User: The target is an Rrf2 family transcriptional regulator from Bacillota.

Target sequence: MRFSTRATYGLRLCFLIAIAPDKVSLQTLSKQTGHSEKYLEQLIGMLRRGGIVTSKRGAGGGYSLSRPASEITLRDMLVALEDNIDITDCASGSCSDNYCPNKKIFSYLHREIDKLLTSFTLEDMVNEYKCY

Starting antibody Fv, heavy chain and light chain: VH: DVQLQESGPSLVKPSQTLSLTCSVTGDSITGRDWSWIRKFPGNRLEYMGYVWLGDNTYYNPSLKSRISITRDTSKNQYYLDLNSVTTEDTATYYCANLGSGYWGQGTLVTVSA VL: DIVLTQSPATLSVTPGNSVSLSCRASQSVELRLHWYQQKSHESPRLLIKAAFRRESGIPSRFSGSGSGTDFTLSINSVETEDFGMYFCQQSYTKPPTFGGGTKLEIK

A model of the two together, with the target as the first chain:
């Protein structure tokens, strides 16, 4: 299983927004990451649609988390950034073969991975990166 | 090191407002959710609420009409106000960030006439 | 609110022996169950996050297991500094809730 570059950069973007002292501008995020504002706007668009970040227009505006980092799971962020996080089509119910000898194992694995992804939060990521 | 320290009165009379301060050092309070938790005699812990970015709050429904949690980012402090206290509010009060496991040492507040 | 029930209420053990502490949730909390130690006149100390993730600086004799509604904190070869109170706490739903605790005491 491998997450896309989009997911990797999007997770870092969530981290930078989480540690900001207030709302953060697209321009500031571009300087911090070295990515273009246009590319970051695409990632932020995914995160907004996924309910991870919110925006405020006007002077003093910018981007912030929609809720505390402690309430945003790794699953929430990955679902917003990836097209599909299922292991196989059989685990998601896409398998056309109703008799699939691996279906039970893959369904179990899918559920266990899902539990793990919901057990990690954005605040966990903030804590792992700070040298405390 | 992130450190949290509670301060405030140790004795409050019934019907008054219990007011506590949490002073945070070693990190800015602006981005995290900062909580108050209390431990009653007999070791029962109760989550009270948090304050977060933009002064947004969450309060335990059991306390909703009596509780206010605020912050002052320039002092790196956040505060608890609990109105209309009774002797049942006697407890050790902790400030904390639960997600990171940071807790203050706690302060005992006794409510008595 | 999710109720966390810890058992036993008191556990007496001779140092060197191993023990297990139970926490049961009134509904599934998946893996979002955490374990704390609290000694007299000290703040709670986070031991285990998310059922099994041992925090930095916590000795390897502490381990956690379980998911859903049934969770266990295990202490292999209990040492004298391990005596005190142990609480579980869930972060699956708000408000976060705590178990009633297990007192670990010398036999």
């Amino acid at each position: 299983m491998r997450f896309s570059t989009r997911a990797t950069y999007g997770l870092r973007l969530c981290f930078l927004i989480a540690i900001a002292p207030d709302k953060v501008s697209l321009q500031t995020l571009s300087k911090q990451t070295g990515h273009s504002e246009k590319y970051l706007e695409q990632l932020i668009g995914m995160l907004r649609r996924g309910g991870i970040v919110t925006s405020k227009r006007g002077a003093g505006g910018g981007y912030s988390l929609s809720r505390p980092a402690s309430e945003i799971t790794l699953r929430d962020m990955l679902v917003a950034l990836e097209d599909n996080i299922d292991i196989t089509d059989c685990a998601s119910g896409s398998c056309s073969d109703n008799y699939c000898p691996n279906k039970k194992i893959f369904s179990y694995l899918h559920r266990e991975i899902d539990k793990l992804l919901t057990s990690f939060t954005l605040e966990d990521m903030v804590n792992e990166y700070k040298c405390y | 090191d992130v450190q949290l320290q509670e301060s405030g009165p140790s004795l409050v009379k019934p019907s008054q407002t219990l007011s506590l301060t949490c002073s945070v050092t070693g990190d800015s309070i602006t981005g995290r959710d900062w909580s108050w938790i209390r431990k009653f005699p007999g070791n029962r812990l109760e989550y009270m609420g948090y304050v977060w970015l933009g002064d947004n709050t969450y309060y335990n429904p059991s306390l909703k009409s009596r509780i206010s949690i605020t912050r002052d980012t320039s002092k790196n402090q956040y505060y608890l106000d609990l109105n209309s206290v009774t002797t049942e509010d006697t407890a050790t009060y902790y400030c904390a960030n639960l997600g990171s496991g940071y807790w203050g040492q706690g302060t005992l507040v006794t409510v008595s006439a | 609110d999710i109720v966390l029930t810890q058992s036993p209420a008191t556990l007496s053990v001779t140092p060197g022996n191993s023990v297990s502490l139970s926490c049961r949730a009134s509904q599934s909390v998946e893996l979002r169950l955490h374990w704390y130690q609290q000694k007299s006149h000290e703040s709670p100390r986070l031991l285990i996050k998310a059922a099994f993730r041992r925090e930095s600086g916590i000795p390897s004799r502490f381990s956690g297991s379980g998911s859903g509604t049934d969770f266990t904190l295990s202490i292999n070869s209990v040492e004298t500094e391990d005596f005190g109170m142990y609480f579980c706490q869930q972060s699956y739903t708000k408000p976060p809730t705590f178990g009633g605790g297990t007192k670990l005491e010398i036999k």

Residues are numbered sequentially along each chain. Structures and binding outcomes here are all computed, not measured, so experiments could disagree. First, heavy-chain W52->D, in CDR-H2. Verdict?

Expert: Detrimental, by a wide margin, in the prediction; the starting design stays the incumbent. W52 lies against the target's L65, S66, R67 and P68. With D52 the model settles on no reliable pose, so the new contacts can't be read. A likely reason is that a small, charged side chain can't replace the broad aromatic surface of tryptophan.

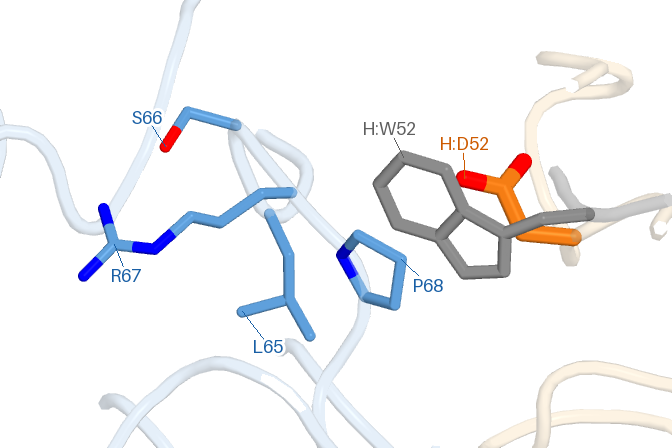
Heavy-chain W52->D, old side chain gray and new one orange, with the target's L65, S66, R67 and P68 in blue. Here and below, any dashes link polar atoms that lie close in one sampled model; the description keeps to bonds found in a majority of the models.

User: My supervisor wants this one checked: is the candidate with heavy-chain Y50->L, also in CDR-H2, a better binder than the incumbent?

Expert: No, it is predicted to be a much poorer binder, and the incumbent stays. Y50 rests against the target's P68 and hydrogen-bonds to E71. The L50 candidate has no dependable modelled pose. Leucine is greasy enough for a proline but has no hydroxyl to offer E71, which may be part of the problem.

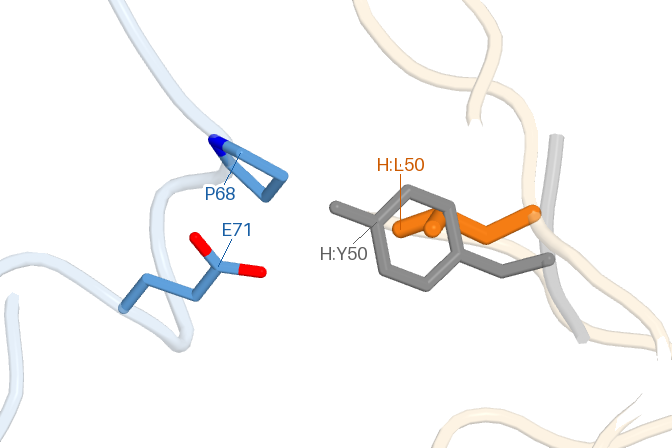
Heavy-chain Y50->L beside the target's P68 and E71.

User: Any binding penalty from heavy-chain Y102->I, in CDR-H3?

Expert: None predicted, and no bonus either; the mutation is not carried forward. Neither Y102 nor I102 holds a steady contact with the target, which probably explains the flat result. Light-chain R32 does pick up a hydrogen bond to the backbone of the target's S70, but the predicted ranking doesn't move with it.

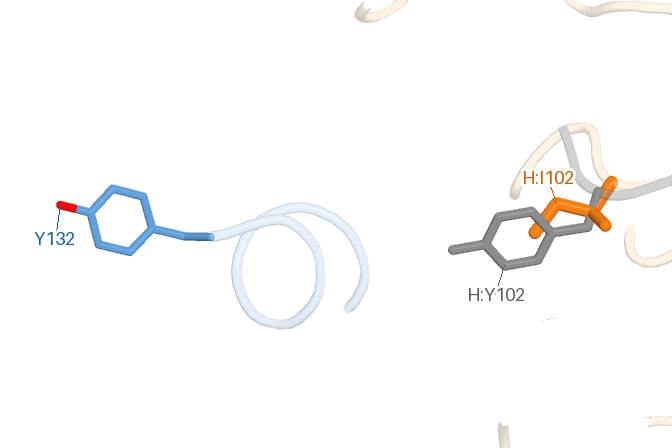
Heavy-chain Y102->I, with the target's Y132.

User: Imagine a candidate that differs from the incumbent by heavy-chain R32->H (CDR-H1) and Y102->I, plus light-chain L31->Y (CDR-L1) and A50->Q (CDR-L2). How would its affinity compare?

Expert: Far lower, by prediction, so the incumbent stays. Heavy-chain R32 forms a salt bridge with the target's E123 and a hydrogen bond to N127; H32 has only hydrogen bonds to E123 and K130. Heavy-chain N97 also loses its hydrogen bond to E123. In the light chain, Y31 keeps K115 but gives up L116 and S119, while Q50 gains a firmer contact with S119. Histidine's weaker positive charge may suit E123 less well, but the four mutations came together, so none can be singled out.

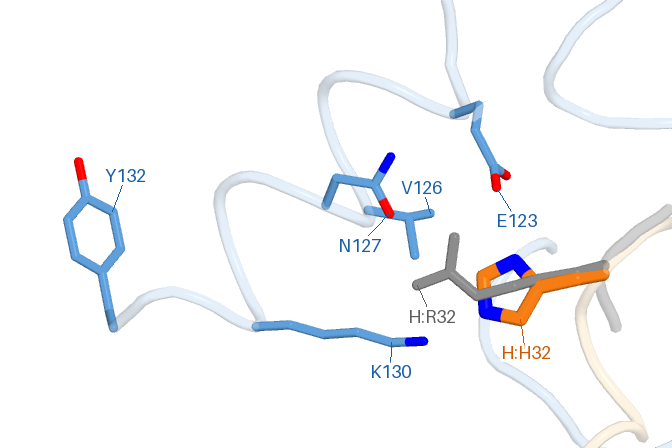
Heavy-chain R32->H near the target's E123, V126, N127, K130 and Y132.

User: What happens to binding in the light-chain K49->Y candidate? That is a framework position.

Expert: It likely goes down, and steeply; the incumbent stays. K49 makes a salt bridge with the target's D124. Tyrosine carries no positive charge to answer that aspartate, a plausible reason for the drop. The model finds no trustworthy pose for this candidate, so what Y49 does is unknown.

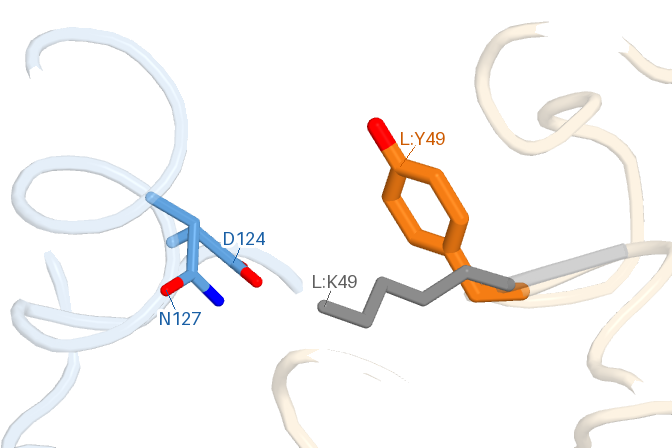
Light-chain K49->Y, laid onto the earlier design's pose, with the target's D124 and N127.

User: Next, four together: heavy-chain L53->G and G54->N (CDR-H2), light-chain L31->W (CDR-L1) and P96->Y (CDR-L3). Verdict?

Expert: Beneficial, by prediction, and this candidate becomes the incumbent. Y96 gains a hydrogen bond to the target's E71, where P96 had no steady contact. W31 lies against K115 alone, whereas L31 also reached L116 and S119. G53 gives up slight contacts, and N54 makes only faint ones with D22 and K23. Elsewhere, heavy-chain Y50 now also lies against E71, and light-chain A50 and F52 gain contact with S119 and K115. Heavy-chain T30 and light-chain E30 each lose a hydrogen bond. Tyrosine's polar hydroxyl suits E71, but the gain belongs to the group.

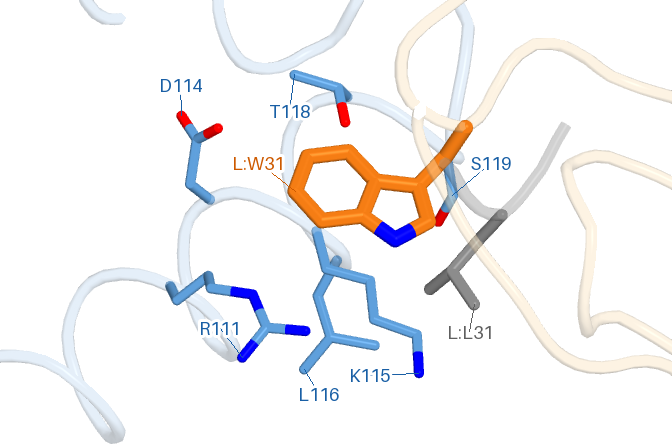
Light-chain L31->W among the target's R111, D114, K115, L116, T118 and S119.

User: Another for my supervisor: does heavy-chain D27->K, in CDR-H1, make a better binder than this incumbent?

Expert: No, the two are predicted to be on par, and D27 stays. D27 forms a salt bridge with the target's K130; K27 has the same charge as K130 and finds no steady contact. Losing that pairing would be expected to cost something, and the contacts don't show why it doesn't.

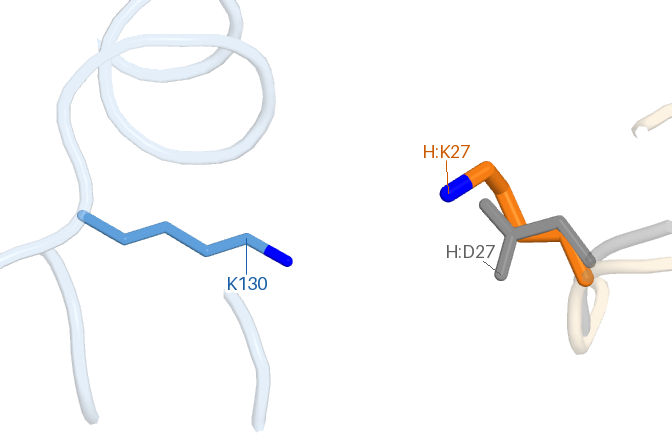
Heavy-chain D27->K, with the target's K130.

User: Any binding penalty from heavy-chain G31->N, also in CDR-H1?

Expert: None predicted, and no bonus; G31 stays. G31 only grazes the target's A18, while N31 lies against I19. Meanwhile neighbouring T30 loses its contact with P21. The gain and loss may cancel, especially as a polar asparagine is a modest match for isoleucine.

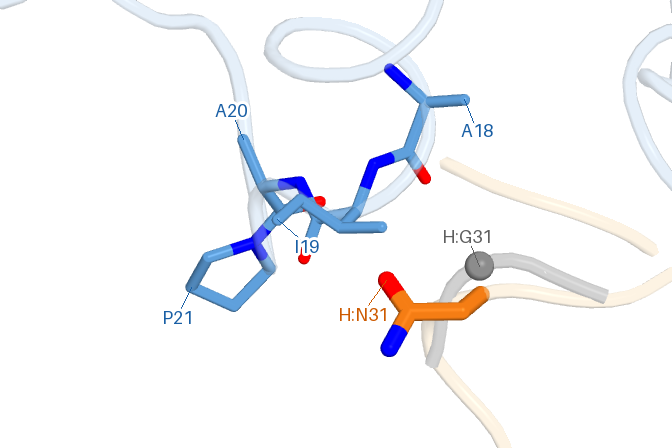
Heavy-chain G31->N near the target's A18, I19, A20 and P21.

User: Imagine a candidate differing from the incumbent only by heavy-chain G99->D, in CDR-H3. How would its affinity compare?

Expert: Lower, by prediction, so G99 stays. D99 gains plenty of contact: it lies against the target's S70 and E123 and hydrogen-bonds to T121, and neighbouring S100 gains a hydrogen bond to E123. But it also puts a negative charge close to E123 and D124, and that repulsion probably outweighs the gains.

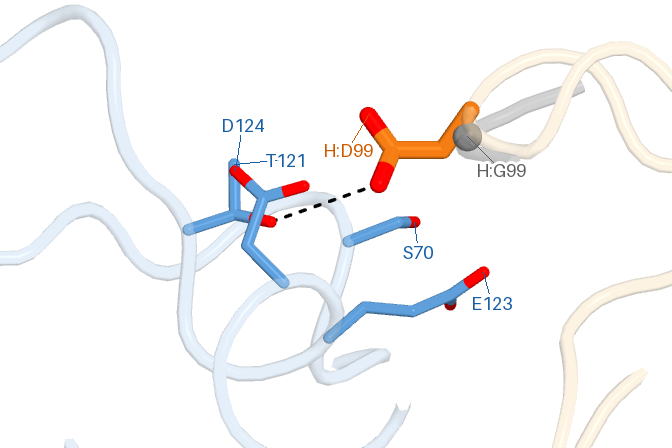
Heavy-chain G99->D with the target's S70, T121, E123 and D124.

User: What happens to binding with heavy-chain D27->N, Y50->N and G99->D plus light-chain A50->V?

Expert: It likely goes down, by a large amount; the incumbent stays. N50 loses Y50's contacts with the target's P68 and E71, N27 loses the salt bridge with K130, and D99 again crowds E123 and D124. Heavy-chain R32 trades its salt bridge with E123 for looser contact there and new contacts with V126, and S100 loses N127. V50 still touches S119. G99->D alone was already predicted to hurt; the shares of the others can't be separated.

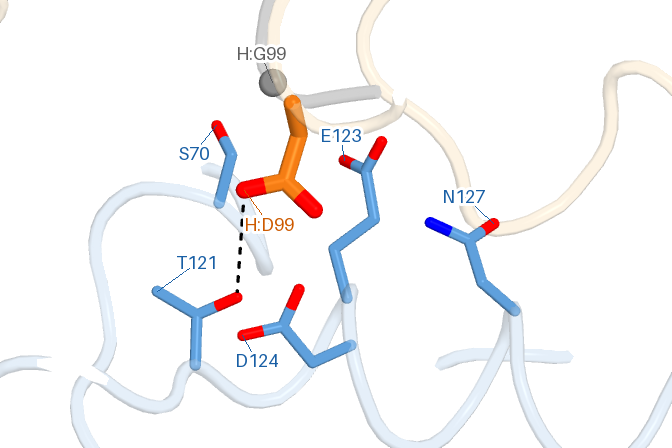
Heavy-chain G99->D in the four-mutation candidate, with the target's S70, T121, E123, D124 and N127.

User: Heavy-chain G31->I. Verdict?

Expert: Beneficial, by prediction, and it becomes the incumbent. I31 lies against the target's I19, where G31 had only grazed A18. Greasy against greasy is a natural match, and the likely reason. The backbone of G99 also gains a hydrogen bond to N127, and R32 no longer sits so near the like-charged K130.

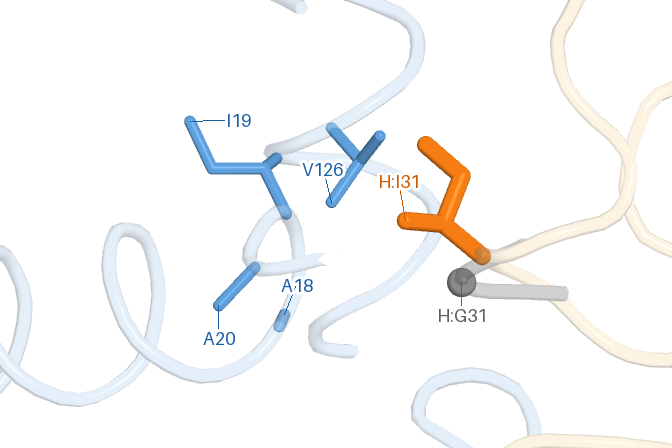
Heavy-chain G31->I, with the target's A18, I19, A20 and V126.

User: My supervisor asks about heavy-chain S28->D and G99->Y with light-chain F52->Y and R53->L (both CDR-L2). Is it a better binder than the incumbent?

Expert: No, they're predicted to be on par, and none of the four is kept. Y99 lies against the target's S70, T121, E123 and D124 and hydrogen-bonds to T121 and D124, though G99's backbone bond to N127 goes. Y52 swaps contact with L116 for a hydrogen bond to S119. L53 loses R53's salt bridge with D124, and D28 touches nothing steadily. Gains and losses may offset each other.

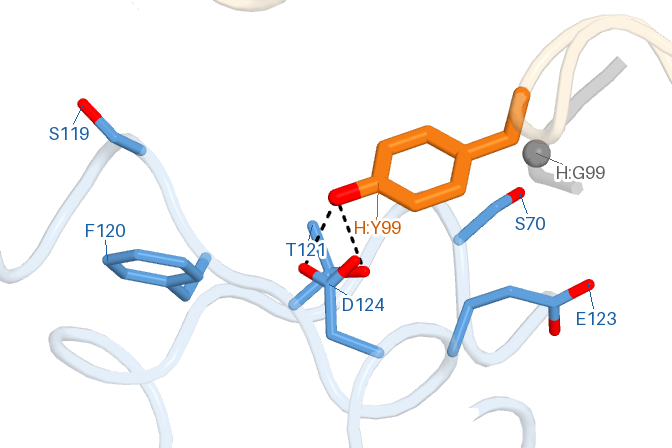
Heavy-chain G99->Y, with the target's S70, S119, F120, T121, E123 and D124.

User: Any binding penalty from heavy-chain Y50->Q and N54->H with light-chain W31->F and A50->G?

Expert: Yes, a predicted penalty, so the incumbent stays. Q50 barely reaches the target's P68 and E71, and G50 loses S119. H54 gains a hydrogen bond to D22, and F31 touches T118 as well as K115, yet neither rescues the candidate. Losing Y50's aromatic ring may matter, but the group hides each mutation's share.

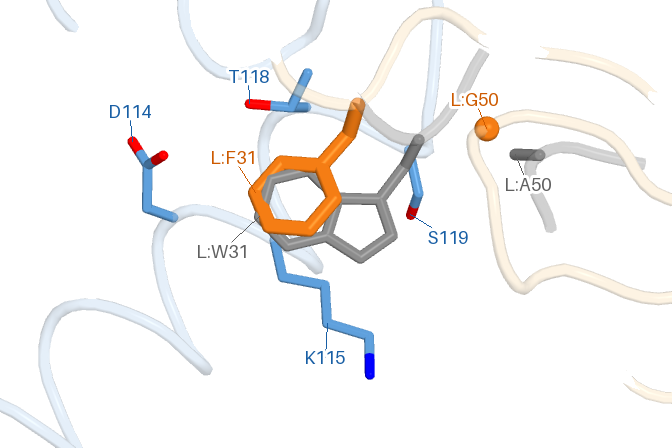
Light-chain W31->F and A50->G near the target's D114, K115, T118 and S119.

User: Imagine the incumbent with heavy-chain I31->N, R32->N, Y50->G and S100->A. How would its affinity compare?

Expert: Far lower, by prediction; the incumbent stays. The mutations remove the residues that meet the target's I19 (I31), E123 and N127 (R32), P68 and E71 (Y50), and N127 (S100). No reliable pose emerges. Losing R32's charge opposite E123 is one plausible cause among several.

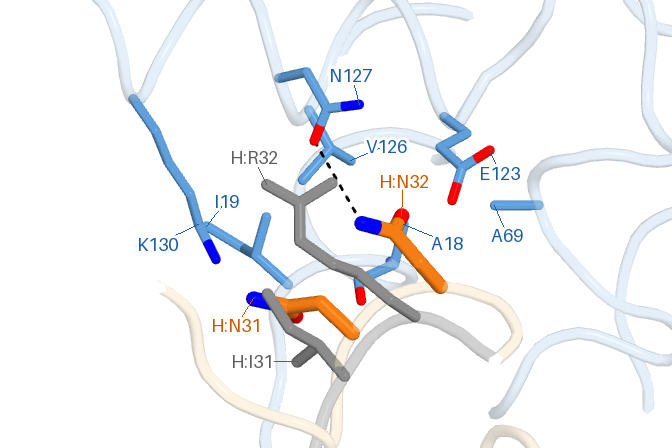
Heavy-chain R32->N and I31->N, with the target's A18, I19, A69, E123, V126, N127 and K130.

User: Heavy-chain D27->K again, now on the incumbent carrying I31. What happens to binding?

Expert: It likely goes up, and this candidate becomes the incumbent. Here D27 had no steady contact to lose. K27 hydrogen-bonds to the backbone of the target's K130 and Y132 and lies against Y132. R32 also gains the backbone of Y132, and S100 gains E123, while G99's backbone loses N127. Backbone bonding may let lysine sit near K130 despite the like charge. The earlier background differed only in having G31, so the effect seems to depend on that neighbour, though the contacts don't show how.

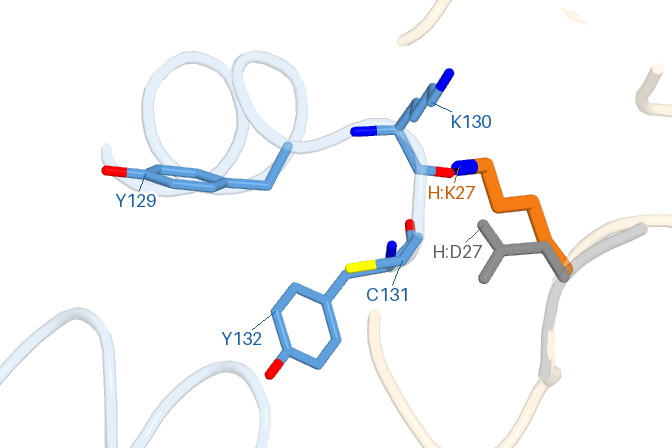
Heavy-chain D27->K, with the target's Y129, K130, C131 and Y132.

User: That was the last candidate. Which design stands?

Expert: The one just described, predicted to be far better than the start. It carries heavy-chain D27->K, G31->I, L53->G and G54->N, and light-chain L31->W and P96->Y.

Final heavy chain and light chain: VH: DVQLQESGPSLVKPSQTLSLTCSVTGKSITIRDWSWIRKFPGNRLEYMGYVWGNDNTYYNPSLKSRISITRDTSKNQYYLDLNSVTTEDTATYYCANLGSGYWGQGTLVTVSA VL: DIVLTQSPATLSVTPGNSVSLSCRASQSVEWRLHWYQQKSHESPRLLIKAAFRRESGIPSRFSGSGSGTDFTLSINSVETEDFGMYFCQQSYTKPYTFGGGTKLEIK

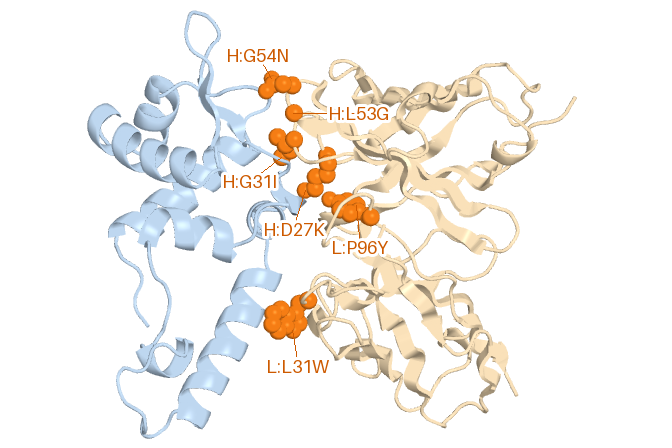
The whole final complex, target pale blue and binder pale orange, with the side chains that differ from the start as orange spheres.

User: So what does this target want from a binder?

Expert: The predictions favor large aromatics in CDR-H2: W52 over L65 to P68, and Y50, whose ring and hydroxyl serve P68 and E71. Each fared far worse when replaced alone, W52 by aspartate and Y50 by leucine.

They favor positive charge facing the target's acidic patch. Light-chain K49 opposite D124 has the clearest support. Heavy-chain R32 opposite E123 looks important too, but it was changed only within groups. Light-chain R53 also pairs with D124, yet a group that replaced it with leucine held level.

At heavy-chain 31, a greasy side chain against I19 is favored; asparagine there brought no gain. At 27, lysine helps once I31 is present. Light-chain W31 and Y96 arrived in a helpful group, so their own value is unproven.

Avoid an acid at heavy-chain 99, near E123 and D124; tyrosine there was tolerated within a group. Heavy-chain 102 seems free to vary, at least to isoleucine.